The target is an HMA domain-containing protein from Cellulomonadaceae.

Target sequence: MFRSVAGGTPGGRSQGRVVGEPRSARPYAHPVPSYRVRVVPGVLHRGVDPAAVLPAAIEAAGERTTVEAGTVEVVRGEPRITVRYEALDDQTASDVGRAVVARVGELVVVETSRVTRRSGARWYPMR

Starting nanobody sequence: DVQLVESGGGLVQPGGSLRLSCAASESIARFVLMAWYRQGPGEQRELVAVIILATTIEYADSVKGRFTISRDNAKNMVYLLMSNLRPEDTAVYYCNRGSRGPWGQGTQVTVSS

Backbone model:
Amino acid sequence: MFRSVAGGTPGGRSQGRVVGEPRSARPYAHPVPSYRVRVVPGVLHRGVDPAAVLPAAIEAAGERTTVEAGTVEVVRGEPRITVRYEALDDQTASDVGRAVVARVGELVVVETSRVTRRSGARWYPMR
Amino acid sequence: DVQLVESGGGLVQPGGSLRLSCAASESIARFVLMAWYRQGPGEQRELVAVIILATTIEYADSVKGRFTISRDNAKNMVYLLMSNLRPEDTAVYYCNRGSRGPWGQGTQVTVSS
């Protein structure tokens, strides 16, 4: 079941691709970059079950890659759908984001969308 | 042009319960977000509860565990069930589909010992 909490809280530096980290997990620690797509939905299309929107977004990403989290929240009065997922590079991440946006757009008007890449505790725009 | 009319407020003792209702003049089925806000004396309007996409619900920390938001698209209604009310819950309560007006007149809730 989905929760409203995803990562994204600023934390301490977690690491850890730098040589000199604890030696224990190198063969098992193959961090794949984390990305997120954020969608600001407008109105639902006619006849759409609003409960289906977040699961559909998660499924669209999950058909292509590992989904880390899916959430919906309100920020300054604006609804926001976020799916966080793994991708090996920005090109793949953009393809996943477009698939999520396309699937969500079948269900709601998409007002804006954006894919960002995680670096440390922060999320950066892609070009 | 959706008009939202709040009702169900009143005077209650601490620990009491109220159910607020929000009736919409047009269908709310297409609205992604419905929310309750409140404004206490001399305070800014604050978000109390929100239901997004029918299933995702968030509450202000101050009301978590005591308030329940729900919506009934067939009846074109949004509700706020308030339990274990405290004096600091005293406010005018408004429903809205985000922070984008128009705002209704609200319904007064007064919790007084």
């Amino acid at each position: 079941m989905f929760r409203s909490v995803a990562g994204g809280t600023p934390g301490g530096r977690s690491q850890g691709r730098v040589v000199g980290e604890p030696r224990s997990a190198r063969p098992y620690a193959h961090p794949v970059p984390s990305y997120r797509v954020r969608v600001v939905p407008g109105v639902l299309h006619r006849g759409v079950d609003p409960a289906a929107v977040l699961p559909a977004a998660i499924e669209a990403a999950g058909e292509r890659t590992t989904v880390e989290a899916g959430t919906v929240e309100v920020v300054r009065g604006e609804p926001r759908i976020t799916v966080r997922y793994e991708a090996l590079d920005d090109q793949t991440a953009s393809d996943v984001g477009r698939a999520v946006v396309a699937r969500v757009g079948e269900l709601v008007v998409v007002e804006t969308s954006r894919v960002t890449r995680r670096s440390g505790a922060r999320w950066y725009p892609m070009r | 042009d959706v008009q939202l009319v709040e009702s169900g407020g009143g005077l209650v003792q601490p620990g009491g319960s109220l159910r607020l209702s929000c009736a919409a003049s047009e269908s709310i089925a297409r609205f992604v977000l419905m929310a309750w806000y409140r404004q206490g004396p001399g305070e800014q309007r604050e978000l109390v509860a929100v239901i997004i996409l029918a299933t995702t619900i968030e509450y202000a920390d101050s009301v978590k565990g005591r308030f329940t938001i729900s919506r009934d698209n067939a009846k074109n209604m949004v509700y706020l069930l308030m339990s274990n009310l405290r004096p600091e819950d005293t406010a005018v309560y408004y429903c809205n589909r985000g922070s984008r007006g128009p705002w209704g007149q609200g319904t007064q809730v007064t919790v007084s010992s």

All structures here are computer models, and every effect on binding is predicted from those models rather than measured.

The first variant carries E58Y in CDR2 of the nanobody (residues are numbered sequentially along each chain). Glu58 only grazes Val72, Glu73 and Val74, which lie in a strand of the target. The substitution is predicted to diminish binding. Tyr58 rests against the target's Val72 and Glu73 and forms a hydrogen bond to the backbone of Val72, while elsewhere the salt bridge between nanobody Arg100 and target Glu111 disappears. The new contacts look favorable and do not explain the result. The starting design remains the parent sequence, the design on which each variant is built and against which it is judged.

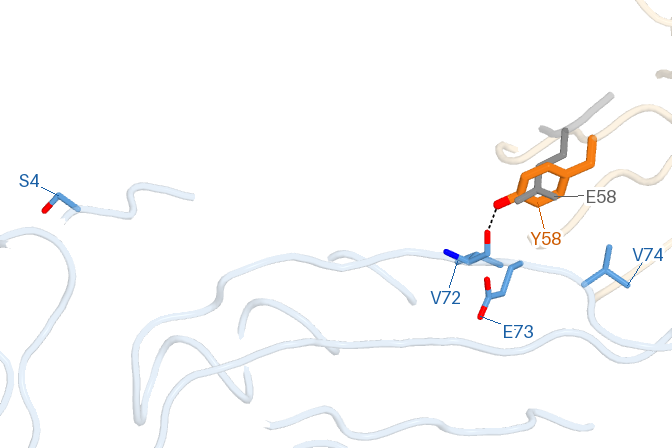
E58Y near target Val72, Glu73 and Val74, with the old side chain in gray, the new one in orange and the target's residues in blue. These views use one predicted model apiece and draw its polar contacts as dashes; a bond that most other predictions lack is treated as absent in the text.

R100H, in CDR3, replaces the arginine that pairs with the target's Glu111. The change is predicted to be tolerated, with binding about the same, and the parent sequence is kept. His100 makes no persistent contact with the target, so the salt bridge seems to contribute little. Charge pairs exposed to water often gain barely enough to repay the cost of desolvating and ordering their side chains.

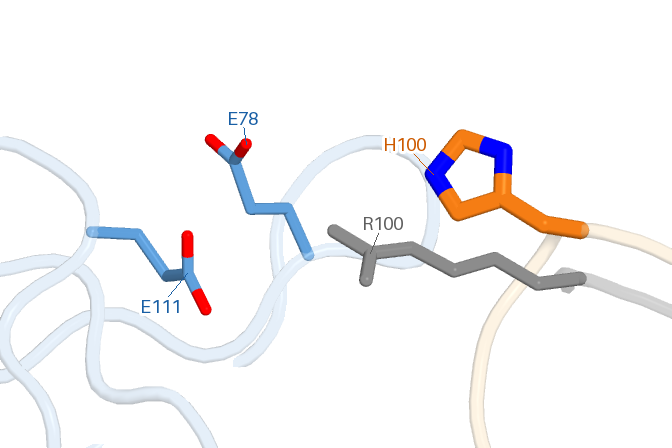
R100H with target Glu78 and Glu111.

In CDR1, Arg30 shares a backbone-to-backbone hydrogen bond with the target's loop residue Leu44, and its side chain also bonds to that residue's backbone. R30Y is predicted to be severely damaging. Tyr30 keeps the bond between the two backbones but loses the one from the side chain. A rigid ring probably cannot reach the loop's backbone as the long, flexible arginine does.

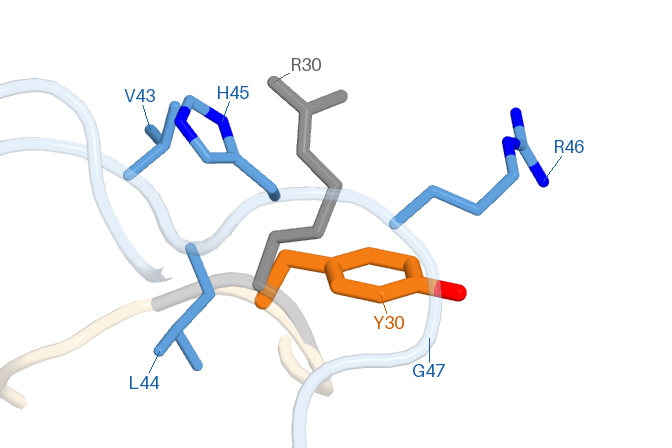
R30Y beside the target segment from Val43 to Gly47.

Leu33, also in CDR1, lies against the target's Val74 and Pro79. Enlarging it with L33F is predicted to diminish binding. Phe33 retains both partners and reaches the target's Gly77, but the neighboring nanobody residue Val32 loses touch with Pro79. The broad ring may be accommodated only by disturbing the fit next door.

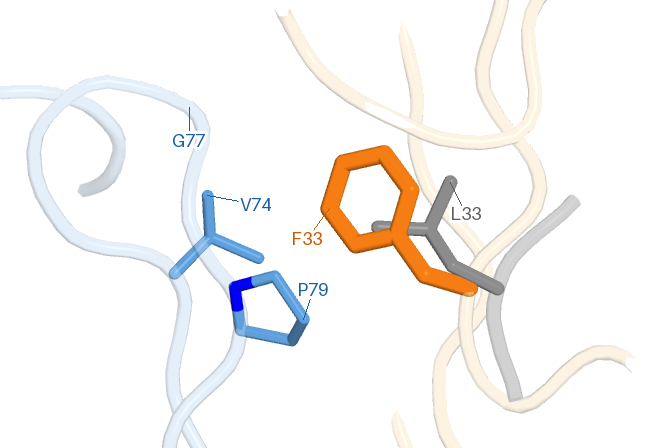
L33F with target Val74, Gly77 and Pro79.

T56A shortens a CDR2 threonine that sits against the target's Val72. The model predicts weaker binding. Ala56 still touches Val72, but a lone methyl group presumably covers less of this nonpolar surface. A contact can persist while contributing less.

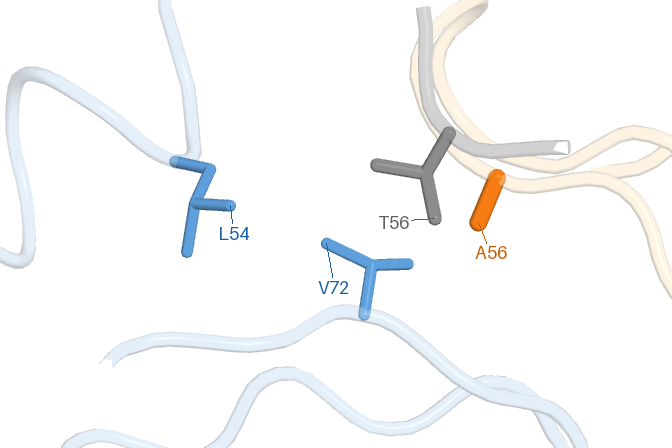
T56A with target Leu54 and Val72.

The adjacent nanobody residue, Thr55, touches Ala51 in a helix of the target. T55I, which exchanges its hydroxyl for an ethyl group, is predicted to be damaging. Ile55 keeps Ala51 and extends to the target's Leu54. The added hydrophobic contact gives no clear reason for the loss, although the polar threonine may be better suited to a partly exposed turn.

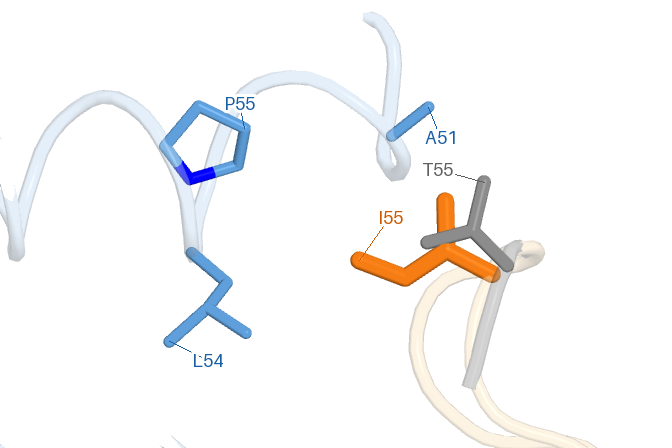
T55I with target Ala51, Leu54 and Pro55.

Ser99 in CDR3 brushes the target's loop residues Arg76 and Gly77. With S99L, predicted binding declines. The backbone of Leu99 forms a hydrogen bond with that of Gly77, and the nanobody's Arg100 loses its salt bridge. Since R100H is tolerated, the missing bridge is an unlikely explanation by itself. Leucine may instead bring nonpolar bulk to a place that offers it no sheltering surface.

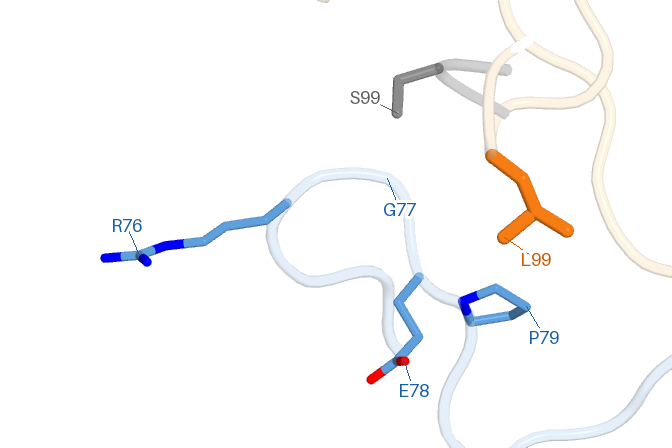
S99L beside target Arg76, Gly77, Glu78 and Pro79.

L33Q puts an amide in place of the nanobody leucine that touches target Val74 and Pro79. This substitution is predicted to diminish binding. Gln33 stays against Pro79 and donates a hydrogen bond to the backbone of target Gly77, but gives up Val74, and the nanobody's Arg100 salt bridge is again absent. A hydrogen bond that water could equally supply is probably poor compensation for lost hydrophobic contact.

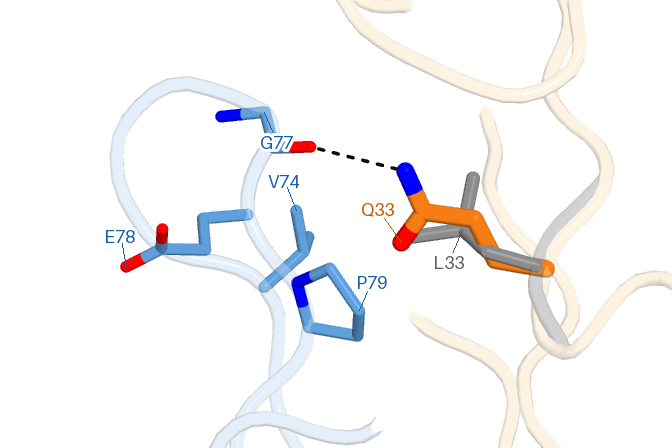
L33Q with target Val74, Gly77, Glu78 and Pro79.

E58F returns to the CDR2 glutamate that skims the target strand from Val72 to Val74. It is predicted to be damaging. Phe58 settles against the target's Glu73 and Val74, so both aromatic residues tried here add contact without a predicted benefit. The contacts do not show why, but the glutamate may be the more comfortable residue at the hydrated rim of the interface.

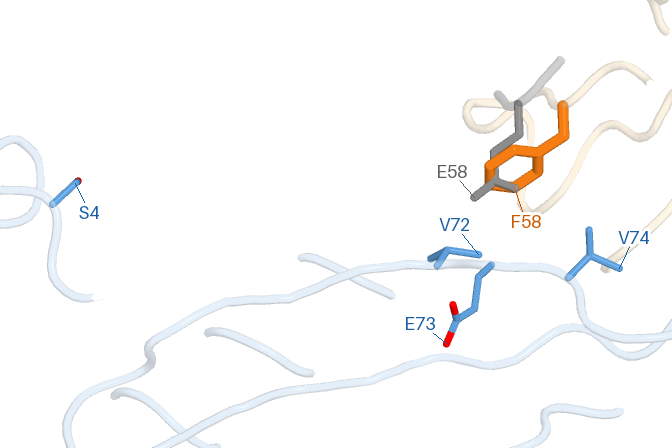
E58F with target Ser4, Val72, Glu73 and Val74.

Val50, at the start of CDR2, meets the target's Val74. V50I lengthens it by one carbon and is predicted to diminish binding. Ile50 touches the same valine and finds no new partner. The extra bulk may crowd a space that valine already fills adequately.

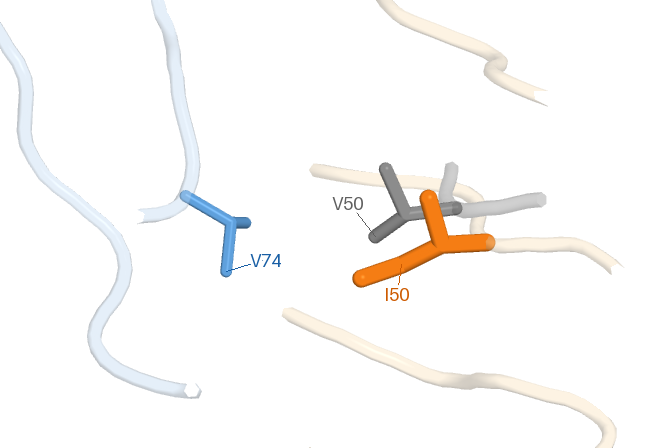
V50I with target Val74.

L33A trims the nanobody side chain lying against target Val74 and Pro79 to a methyl group. Binding is predicted to weaken. Ala33 hardly reaches Val74 and no longer meets Pro79, which suggests that this position needs enough nonpolar length to cover both. The parent sequence is still the starting design.

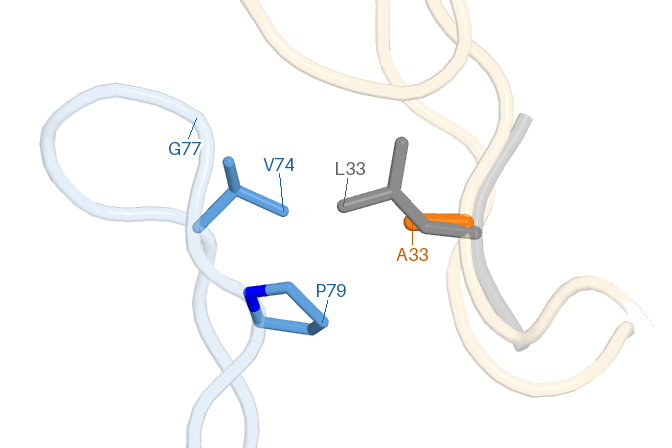
L33A with target Val74, Gly77 and Pro79.

Phe31 in CDR1 has no lasting contact with the target. F31W is predicted to boost binding, and the variant becomes the parent sequence. Trp31 itself makes only glancing contact with the target's Leu44, but nanobody Val32 gains a contact with target Val43. The benefit may therefore be indirect, with the larger ring supporting a CDR1 shape that seats its neighbor better. The nanobody's Arg100 salt bridge is lost here too, further evidence that it is dispensable.

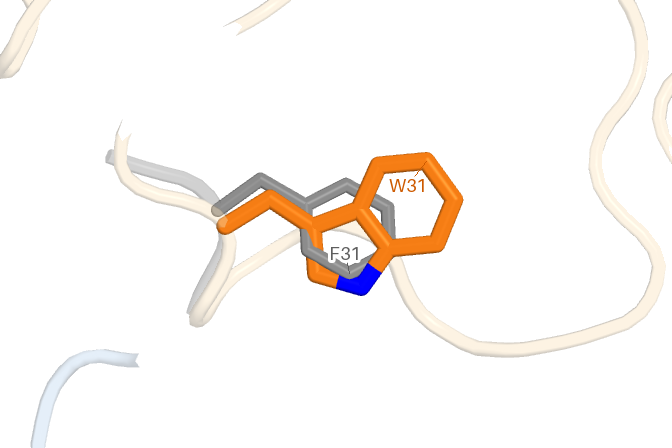
F31W, with no target residue near enough to be drawn.

On the Trp31 background, L33M replaces the nanobody leucine that contacts target Val74 and Pro79. The substitution is predicted to be advantageous and is carried forward with F31W. Met33 has the same partners as leucine, so the gain probably lies in the closeness of the fit. Methionine is nonpolar, unlike glutamine, longer than alanine, and slimmer and more flexible than phenylalanine, which may let it follow this surface without crowding. Those alternatives were tested with Phe31, however, so the comparison is not exact.

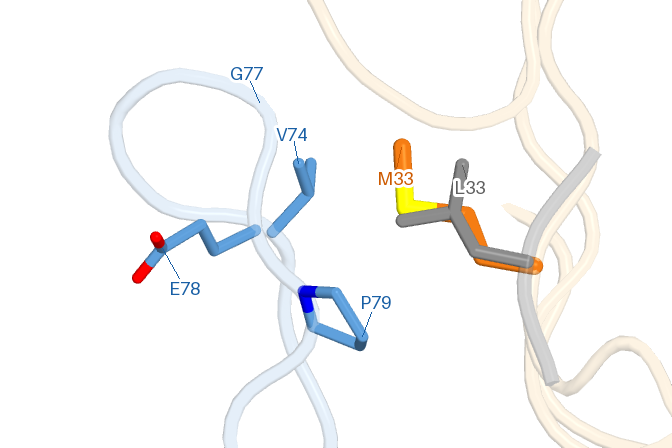
L33M with target Val74, Gly77, Glu78 and Pro79.

In the new parent sequence, nanobody Arg30 keeps its backbone and side-chain hydrogen bonds to target Leu44 and also lies against Val43 and Arg46, close to the latter's positive charge. R30F is predicted to diminish binding. Phe30 preserves the backbone pairing and the contact with Arg46, but loses Val43 and the side-chain hydrogen bond. Both aromatic replacements sacrifice that bond, which appears to be worth more than relief from a nearby like charge.

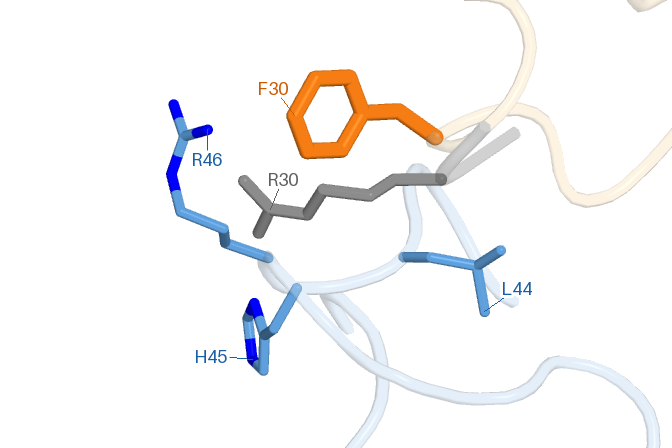
R30F with target Leu44, His45 and Arg46, the old nanobody being superimposed on the new pose.

Ile52 in CDR2 lies along the target strand formed by Val72, Glu73 and Val74. I52F is predicted to diminish binding sharply. Phe52 keeps these partners and adds the target's Pro41, Pro79 and Arg80, yet in CDR1 Val32 separates from target Pro79 and Arg30 from target Arg46. The ring seems to wedge into space that CDR1 needs, so its wider reach may signal overcrowding.

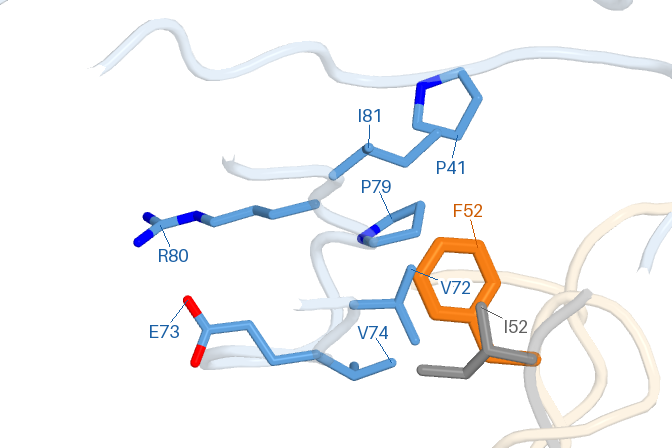
I52F among target Pro41, Val72, Glu73, Val74, Pro79, Arg80 and Ile81.

The next CDR2 residue, Leu53, occupies a hydrophobic pocket between the target's helix residues Pro50 and Val53 and its strand residues Val72 and Ile81. The isomeric substitution L53I is predicted to be highly damaging. Ile53 touches the same residues, but CDR1 shifts: Val32 gains target Gly42 and loses Pro79, Met33 gains target Gly77, and Arg30 leaves target Arg46. Isoleucine branches nearer the backbone than leucine does, and this difference in shape probably alters how the whole nanobody sits.

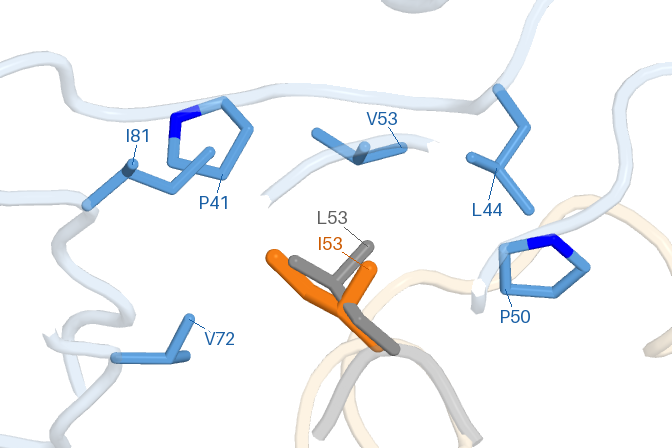
L53I with target Pro41, Leu44, Pro50, Val53, Val72 and Ile81.

L53V offers a shorter side chain to the same target pocket of Pro50, Val53, Val72 and Ile81. A large loss of binding is predicted. The model cannot place this variant reliably on the target, so no new contacts can be assigned. Valine shares isoleucine's early branch and has less reach, and together the results suggest that the pocket depends on leucine's particular shape.

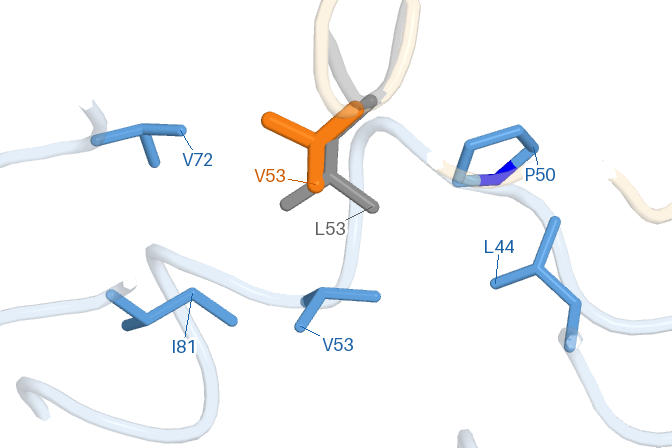
L53V with target Leu44, Pro50, Val53, Val72 and Ile81.

T56F introduces a ring at the CDR2 position where threonine touches the target's Val72. It is predicted to boost binding and joins F31W and L33M in the parent sequence. Phe56 keeps Val72 and also reaches the target's Leu54, spanning strand and helix. Given the predicted loss with alanine, this site appears to have nonpolar surface that a larger side chain can usefully cover. Ile55 also reached Leu54, without benefit, so the direction of approach probably matters.

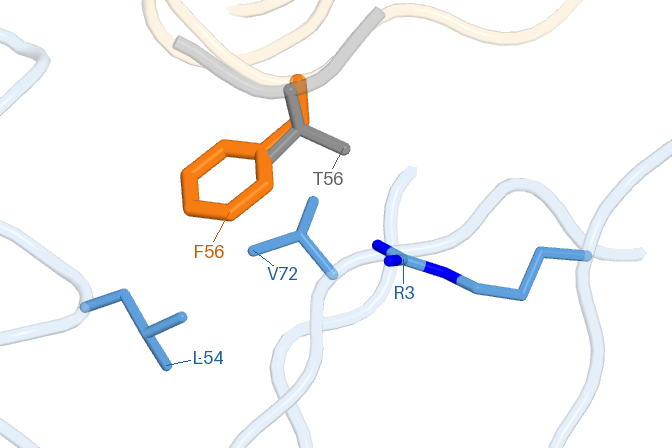
T56F with target Arg3, Leu54 and Val72.

In this parent sequence, nanobody Val50 is only in light contact with target Val74. V50L is predicted to be damaging and is not retained. Leu50 presses more fully against Val74 and meets the target's Phe2, but nanobody Ile52 loses its contact with target Glu73. As with isoleucine at position 50, the added volume may disturb the fit more than it improves it.

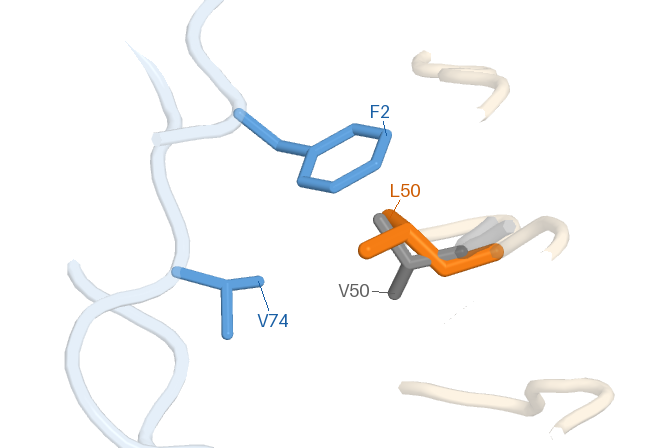
V50L with target Phe2 and Val74.

The best design overall is F31W+L33M+T56F. It is predicted to bind far better than the starting nanobody, and its interface is modelled with confidence.

Final nanobody sequence: DVQLVESGGGLVQPGGSLRLSCAASESIARWVMMAWYRQGPGEQRELVAVIILATFIEYADSVKGRFTISRDNAKNMVYLLMSNLRPEDTAVYYCNRGSRGPWGQGTQVTVSS

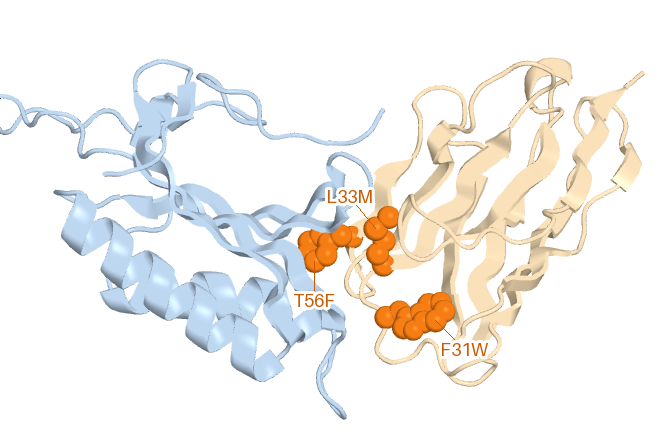
The final complex, with the target in pale blue, the nanobody in pale orange and the side chains that differ from the start as orange spheres.

For this target, the predictions favor a closely fitted hydrophobic interface carried by CDR1 and CDR2. In CDR2, they call for Leu53 in the pocket formed by target Pro50, Val53, Val72 and Ile81, with Ala54 beside target Pro50, and for the compact Ile52 along the target strand from Val72 to Val74. Position 56 benefits from an aromatic ring that covers target Leu54 and Val72. In CDR1, position 33 prefers a long, flexible, nonpolar side chain against target Val74 and Pro79, while Val32 meets target Pro41, Val43, Leu44 and Pro79. Tryptophan is favored at position 31, perhaps as a support for the loop, and Arg30 supplies the main polar anchor through hydrogen bonds to the backbone of target Leu44. The salt bridge from CDR3 to target Glu111 appears optional.

The predictions argue most strongly against β-branched residues at nanobody position 53, phenylalanine at 52 and tyrosine at 30. They also disfavor aromatic rings at 58, phenylalanine at 30, a ring, an amide or a very short side chain at 33, alanine at 56, and larger aliphatic residues at 50, 55 and 99. Many of these substitutions add contacts, and what the predictions appear to reward is nonpolar surface that fits without displacing its neighbors.